A helix-borne tryptophan is the most distinctive residue of this site on a bacterial restriction endonuclease type IV Mrr domain-containing protein. The binder is a nanobody, and both chains are numbered sequentially. All structures are computer models, and effects on binding are predicted from them, not measured.

Target: MGYSSFTLEKVKKQFNLYEENITLFDNINTQPVSAWLDNFLGIGIPLALSSGTEKAKSEFIIAPILFELNQRNIDHFMIYSGKNFDVDFEQGLNGECDFMLSKGKMTRTIESPIVALIEAKDHDIDKYLGQCVAQMVAAQLFNAQEGLTIDTIFGCVTTGETWQFLKLIEKNLLIDKNRYYINNIALLFGVLQKILDIYL

Starting nanobody: QVQLVETGGGLVQPGGSLKLSCAASGSSISRLAMGWYRQAPGKQRELVATMFGFVSLISEDSVKGRFTISRDNAKNTVYLQMNSLKPEDTAVYYCNAATPLPDGEEYWGQGTQVTVSS

Structure prediction before any mutation:
Amino acid sequence: MGYSSFTLEKVKKQFNLYEENITLFDNINTQPVSAWLDNFLGIGIPLALSSGTEKAKSEFIIAPILFELNQRNIDHFMIYSGKNFDVDFEQGLNGECDFMLSKGKMTRTIESPIVALIEAKDHDIDKYLGQCVAQMVAAQLFNAQEGLTIDTIFGCVTTGETWQFLKLIEKNLLIDKNRYYINNIALLFGVLQKILDIYL
Amino acid sequence: QVQLVETGGGLVQPGGSLKLSCAASGSSISRLAMGWYRQAPGKQRELVATMFGFVSLISEDSVKGRFTISRDNAKNTVYLQMNSLKPEDTAVYYCNAATPLPDGEEYWGQGTQVTVSS
């Protein structure tokens, strides 16, 4: 049992979620990337795609994007990478999360509020929506256990090339009608910054 | 103002090893994208390795597995470990630091010569 055991159907039934497909983001301000990131991705993207593994995509595409995003919002968010996030073993809300963003300063322990979960996959985004949603539900529960009223959680399943965003607010699971792609990284950064701006 | 000083270059035989050091002052390397570039005679400067946070990249297959980038935050120093050196690795090696932001500053060291010959 654990996050990886959830299909979208299973997580919706178990947690009584109402799915809707909508446009999550409007009026996106594109965001330029640094010369460093542009240069890194020019090499990293071909390397990750030739190997095709989750690890290569995580290391050479997803992580550098998230770290430049964090630099733009320095001291406002913490990135947890490859951490176990065990919230409710009876409900199967346990296991490793690829990336979690928390609002707060650097600490060794996972601190509330958790605001976003990003799951790296080699392909077939739709197959992994359930796993991502389970992590989002866990984040919502974790924040509530800490006495916080933040119940809006964002999620993303990404291959590095394609980025599928989700939003969970109360029991409403909102899946973005649009996907975003690495070949328009300025638009992708605009979406990522728009998510973080909600919590600033 | 960030200042970068490279050391560790020199003459080495093929198959040998060198460890280049880049000591930074004026800012902590933990907040900077650090990199090594090289420029062989008659060629353009090219990226060899870079790192920011826990992400790093070695730029080319010809150096992959032979070169490693690392850092020591306590000494505010970044390193390039170069093993199994070949004559085609002969170049001036430059340390680079950049703030990974669109309008971020970029800094360069003076360079250190690496010569690989028998």

Initially, the nanobody's CDR2 loop covers a hydrophobic patch including target Trp36, Phe40, Phe60 and Phe67. CDR1 and CDR3 also meet Trp36, and CDR3 extends to target Pro32 and Arg72. Each variant mutates the template, the best nanobody so far.

## Variant 1

With Ala33 to Asp in CDR1 and Leu57 to Arg in CDR2, predicted binding comes out far weaker than for the template. Ala33 originally meets target Trp36, and Leu57 meets target Phe40, Ile43 and Phe60. No reliable pose emerges, plausibly because both mutations bring charge against hydrophobic surface.

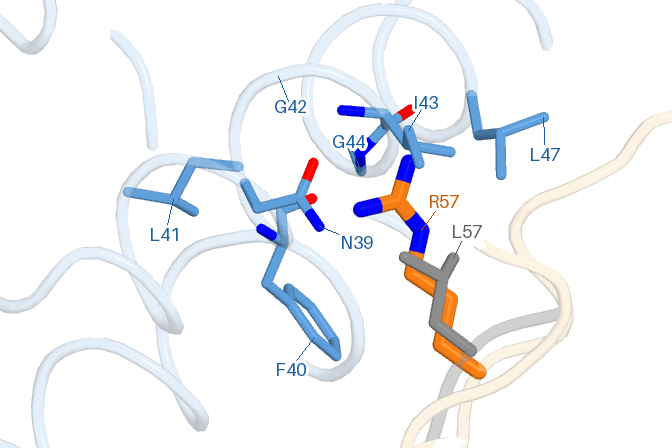
Leu57 to Arg, overlaid on the template pose, with the old side chain gray, the new orange and target residues including Phe40 and Ile43 blue. In every panel, a dashed line is a polar contact in that particular model; the text follows the consensus of the predictions, so the two can differ.

## Variant 2

Under Arg31 to Val in CDR1 and Val55 to Arg in CDR2, the modelled interface becomes far weaker. In the template, Arg31 touches target Ile74, and Val55 touches target Ala63, Pro64 and Phe67. The variant's placement is uncertain, but arginine may suit Val55's nonpolar surroundings poorly.

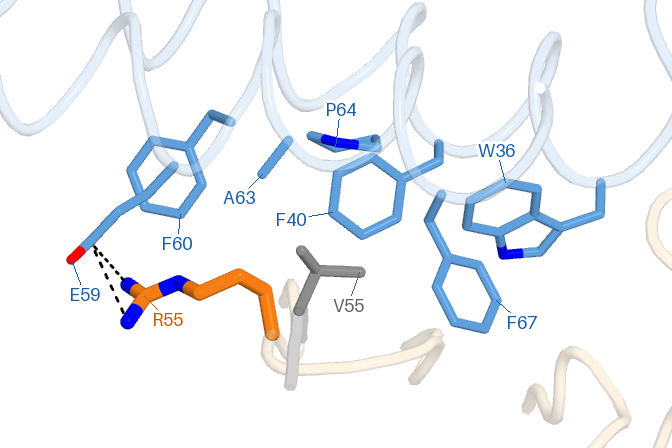
Val55 to Arg near target Ala63, Pro64 and Phe67.

## Variant 3

Provided Thr50 to Gln in CDR2 and Leu101 to Phe in CDR3 are present, the binder's predicted hold loosens sharply. Thr50 originally hydrogen-bonds to target Trp36 and touches Phe40, while Leu101 lies against target Gln71 and Arg72. Either larger replacement might crowd the interface, though no dependable pose confirms this.

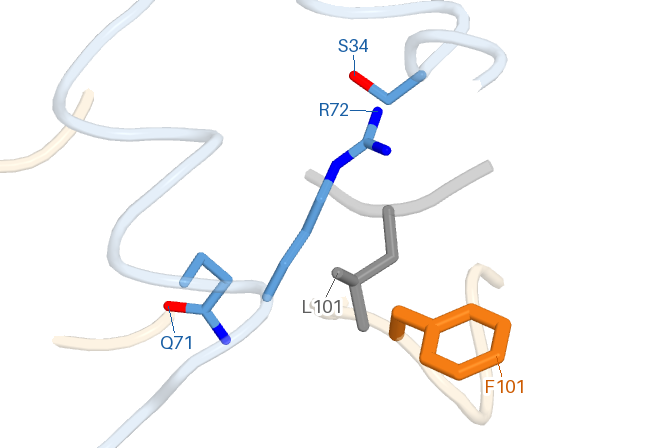
Leu101 to Phe, overlaid on the template pose, near target Gln71 and Arg72.

## Variant 4

For Ala33 to Ser with Phe54 to Met in CDR2, the predicted consequence is worse binding. The model cannot place this variant confidently. Added polarity beside target Trp36, or loss of the ring against target Phe67 and Ser81, could be responsible.

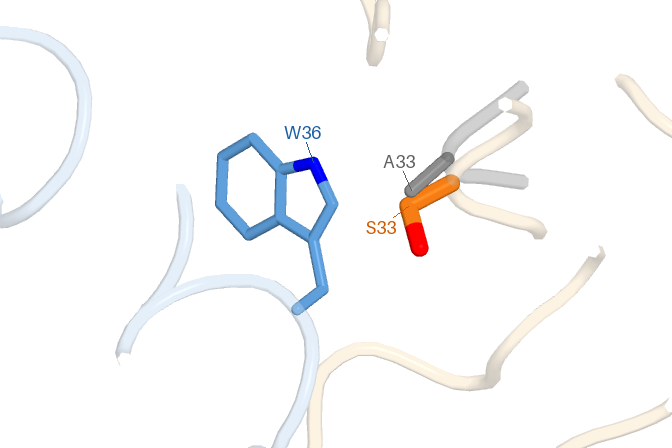
Ala33 to Ser beside target Trp36.

## Variant 5

With Ala33 to Pro and, in CDR2, Ser56 to Thr, computed binding comes out far stronger, making this the new template. Pro33 keeps target Trp36 and adds Phe67, while Thr56 only grazes target Phe60. Binder Phe52 gains target Phe40, Ala63 and Pro64.

This broader nonpolar packing may outweigh the loss of Thr50's hydrogen bond, Val55's contact with target Phe67 and Leu101's with target Gln71. Neither mutation can be credited alone.

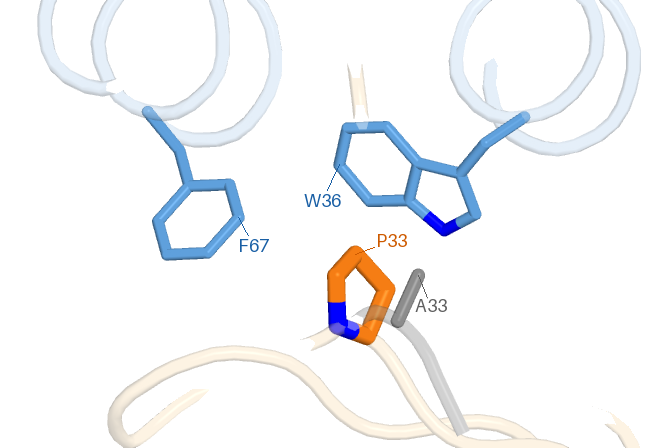
Ala33 to Pro beside target Trp36 and Phe67.

## Variant 6

Under Leu101 to Thr and Glu106 to Asp, both in CDR3, the predicted interface is about as strong as before, and the template stays. Thr101 only brushes target Arg72, where leucine rested, and Asp106 loses faint contacts around target Trp36. These interactions appear to contribute little.

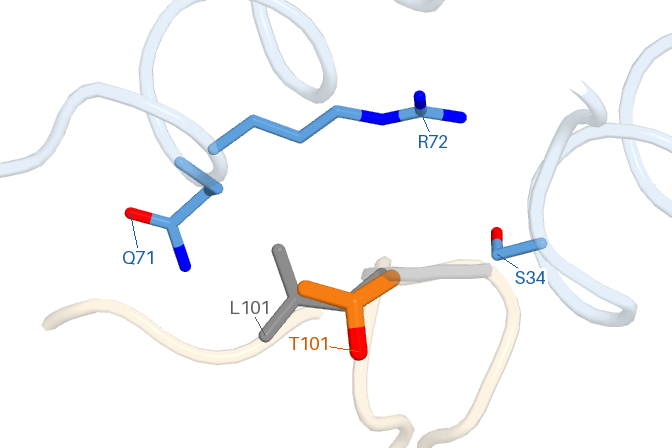
Leu101 to Thr near target Ser34 and Arg72.

## Variant 7

Provided Phe52 to Leu in CDR2 and Pro100 to Ala in CDR3 are present, the expected hold loosens greatly. Leu52 keeps target Trp36, Pro64 and Phe67 but loses Phe40 and Ala63. Ala100 retains proline's target partners, Trp36, Phe67 and Gln71, and adds Glu68. Reduced coverage or a more flexible CDR3 could explain the decline.

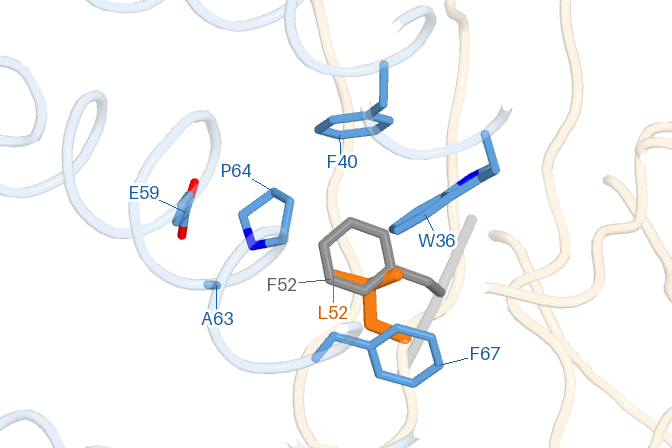
Phe52 to Leu among target Trp36, Phe40, Ala63 and Phe67.

## Variant 8

For Pro33 to Asn alone, the consequence is much worse predicted binding. Proline's packing against target Trp36 and Phe67 gives way to an uncertain pose, suggesting that a polar amide suits these rings poorly.

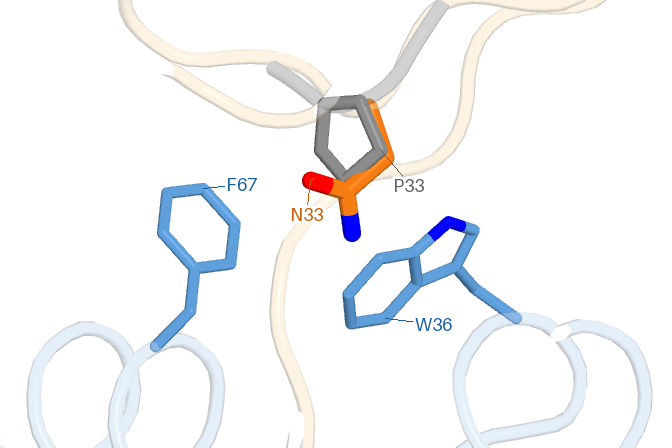
Pro33 to Asn, overlaid on the template pose, beside target Trp36 and Phe67.

## Variant 9

With Pro33 to Gly and Glu106 to Asp, modelled binding comes out far weaker. Gly33 loses target Phe67 and scarcely reaches Trp36, while binder Phe52 loses target Phe40, Ala63 and Pro64. Hydrogen bonds regained with target Trp36 and Asn39 apparently do not compensate. Since Asp106 is tolerated in variant 6, glycine's missing side chain is the likelier cause.

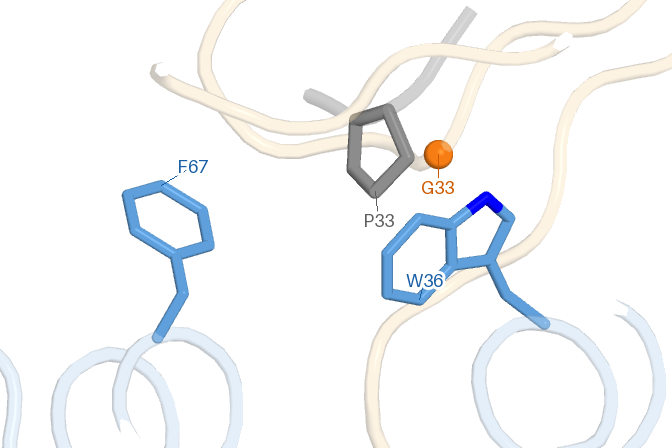
Pro33 to Gly beside target Trp36 and Phe67.

## Variant 10

Under Pro102 to Gln in CDR3, the computed interface becomes weaker. Glutamine keeps target Pro32 but loses Arg72. Proline's compact ring probably fits between them while constraining the loop.

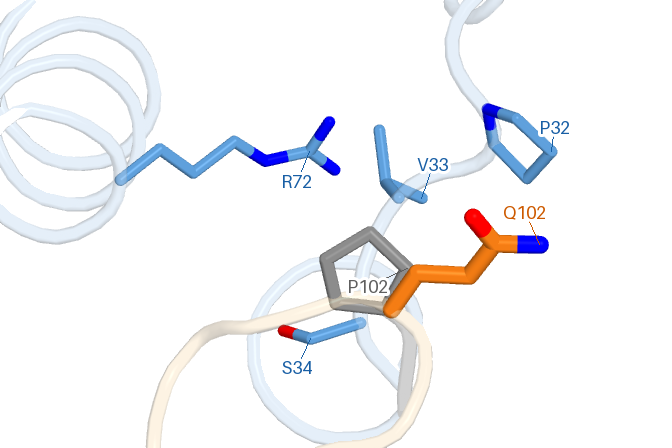
Pro102 to Gln near target Pro32 and Arg72.

## Variant 11

Provided Pro33 to Phe and Phe52 to Trp are present, the predicted hold loosens. Phe33 adds target Glu68, but Trp52 loses target Ala63. Binder Thr50 and Pro100 also lose target Phe40 and Trp36, respectively, suggesting that the larger rings displace their neighbours.

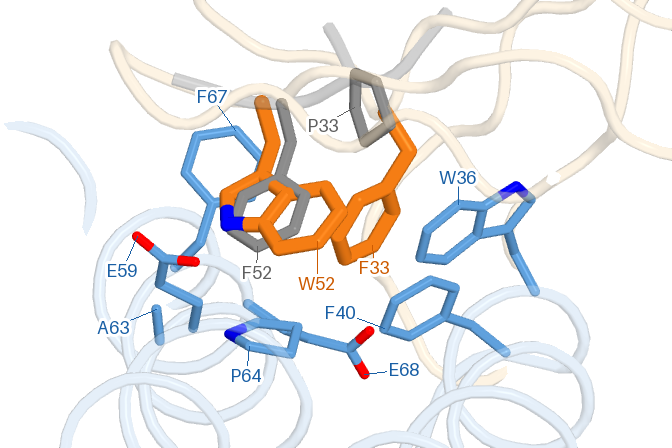
Pro33 to Phe and Phe52 to Trp among target Trp36, Phe40 and Phe67.

## Variant 12

For Phe54 to Tyr with Thr99 to Glu in CDR3, the predicted consequence is improved binding, and both enter the template. Tyr54 loses phenylalanine's contact with target Ser81 and finds no stable partner. Glu99 grazes target Ser34, as threonine does, and also Trp36. These contacts do not explain the gain.

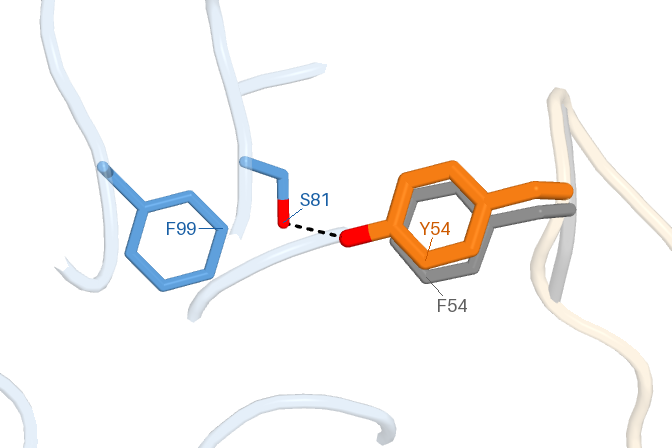
Phe54 to Tyr near target Ser81 and Phe99.

## Variant 13

With Pro102 to Tyr, predicted binding comes out far weaker. Like glutamine, tyrosine keeps target Pro32 and loses Arg72. The same loss with two different side chains suggests that proline's shape matters.

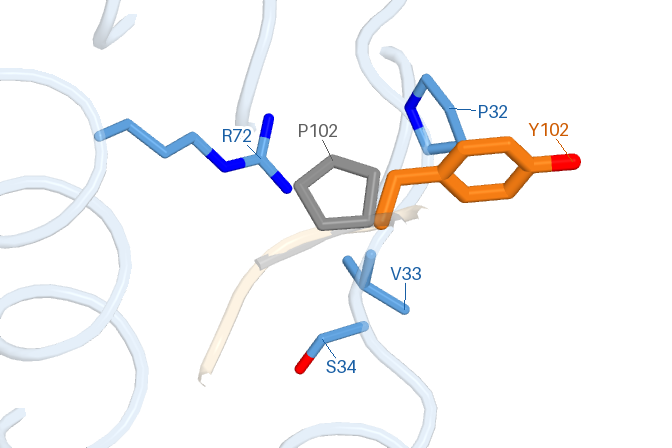
Pro102 to Tyr near target Pro32 and Arg72.

## Variant 14

Under Tyr54 to Thr and Pro100 to Arg, the modelled interface becomes far weaker, with no trustworthy pose. In the template, Tyr54 lacks a steady partner, whereas Pro100 sits against target Trp36, Phe67 and Gln71. A long, charged side chain at position 100 is therefore the likelier problem.

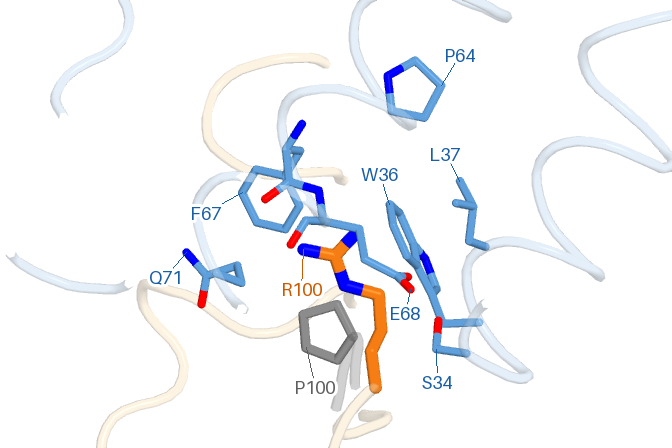
Pro100 to Arg, overlaid on the template pose, among target Trp36, Phe67 and Gln71.

## Variant 15

Provided Ser30 to Asn is present in CDR1, the expected hold stays about the same, and the mutation is not kept. Neither side chain consistently touches the target, which fits the neutral result.

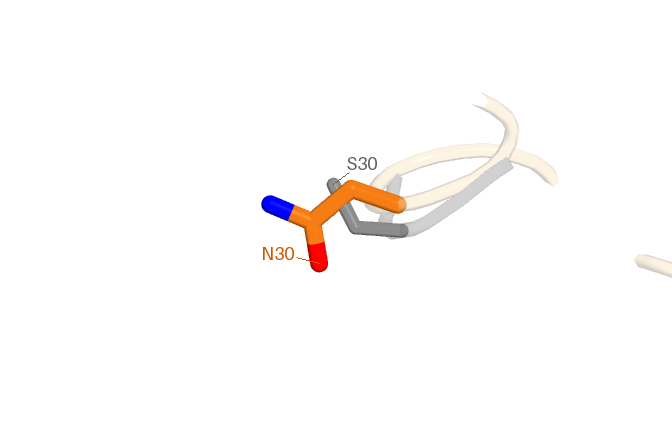
Ser30 to Asn, with no target residue close enough to draw.

## Variant 16

For Pro33 to Ala, a reversion, the consequence is improved predicted binding, and the template is updated. Ala33 keeps target Trp36 but gives up Phe67. Binder Tyr54 gains target Ala63 and Leu101 regains target Gln71, while Leu57 loses target Ile43.

Alanine may let the loops settle more favourably. The gain in variant 5 could thus stem from Thr56, or proline's value could depend on the surrounding sequence.

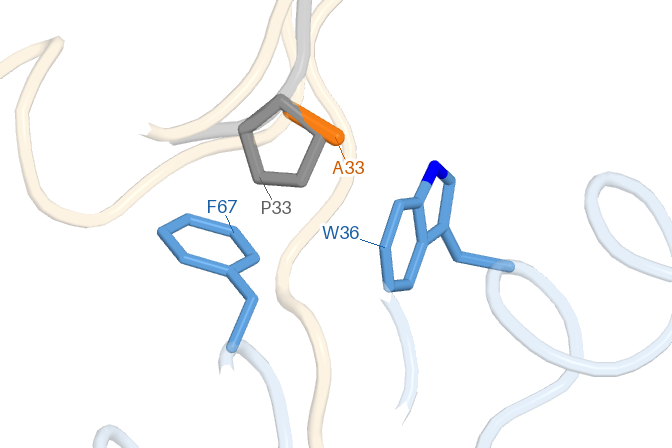
Pro33 to Ala beside target Trp36 and Phe67.

## Variant 17

With Val55 to Leu and Leu101 to Tyr, computed binding comes out far weaker. In the template, Val55 contacts target Glu59 and Phe60, and Leu101 contacts target Gln71 and Arg72. Extra bulk at either position may disrupt the fit, but the pose is too uncertain to tell.

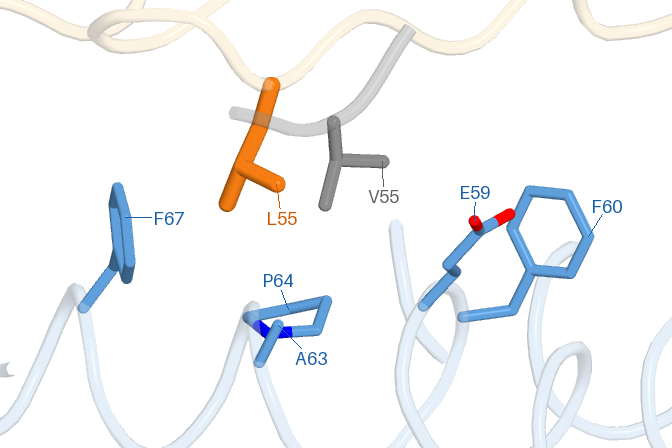
Val55 to Leu near target Glu59 and Phe60.

## Final design and target preferences

Variant 16 is the best design overall: QVQLVETGGGLVQPGGSLKLSCAASGSSISRLAMGWYRQAPGKQRELVATMFGYVTLISEDSVKGRFTISRDNAKNTVYLQMNSLKPEDTAVYYCNAAEPLPDGEEYWGQGTQVTVSS

It differs from the start by Phe54 to Tyr, Ser56 to Thr and Thr99 to Glu, and its predicted binding is far stronger. In the confidently modelled final complex, Tyr54 rests against target Ala63, Ser81 and Phe99, and binder Arg31 forms a salt bridge with target Asp75.

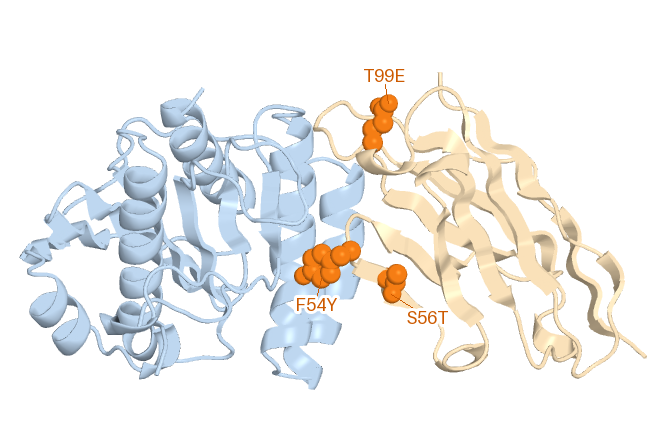
The final complex, with the target pale blue, the binder pale orange and side chains that differ from the start as orange spheres.

The predictions favour closely fitted nonpolar coverage of target Trp36, Phe40, Phe60 and Phe67. On the binder, this means a small nonpolar residue at 33, preferably alanine in the final sequence, with phenylalanine at 52, valine at 55, leucine at 57 and proline at 100. Proline at 102 is favoured against target Pro32 and Arg72. Only the preferences at 33 and 102 rest on single mutations; the others, like the value of Tyr54, Thr56 and Glu99, are inferred from pairs.

Binder position 30 tolerates asparagine, and 101 appears to tolerate a smaller residue. The predictions argue against polar residues or glycine at 33, charge at 55, 57 or 100, and added aromatic bulk at 33, 52, 101 or 102.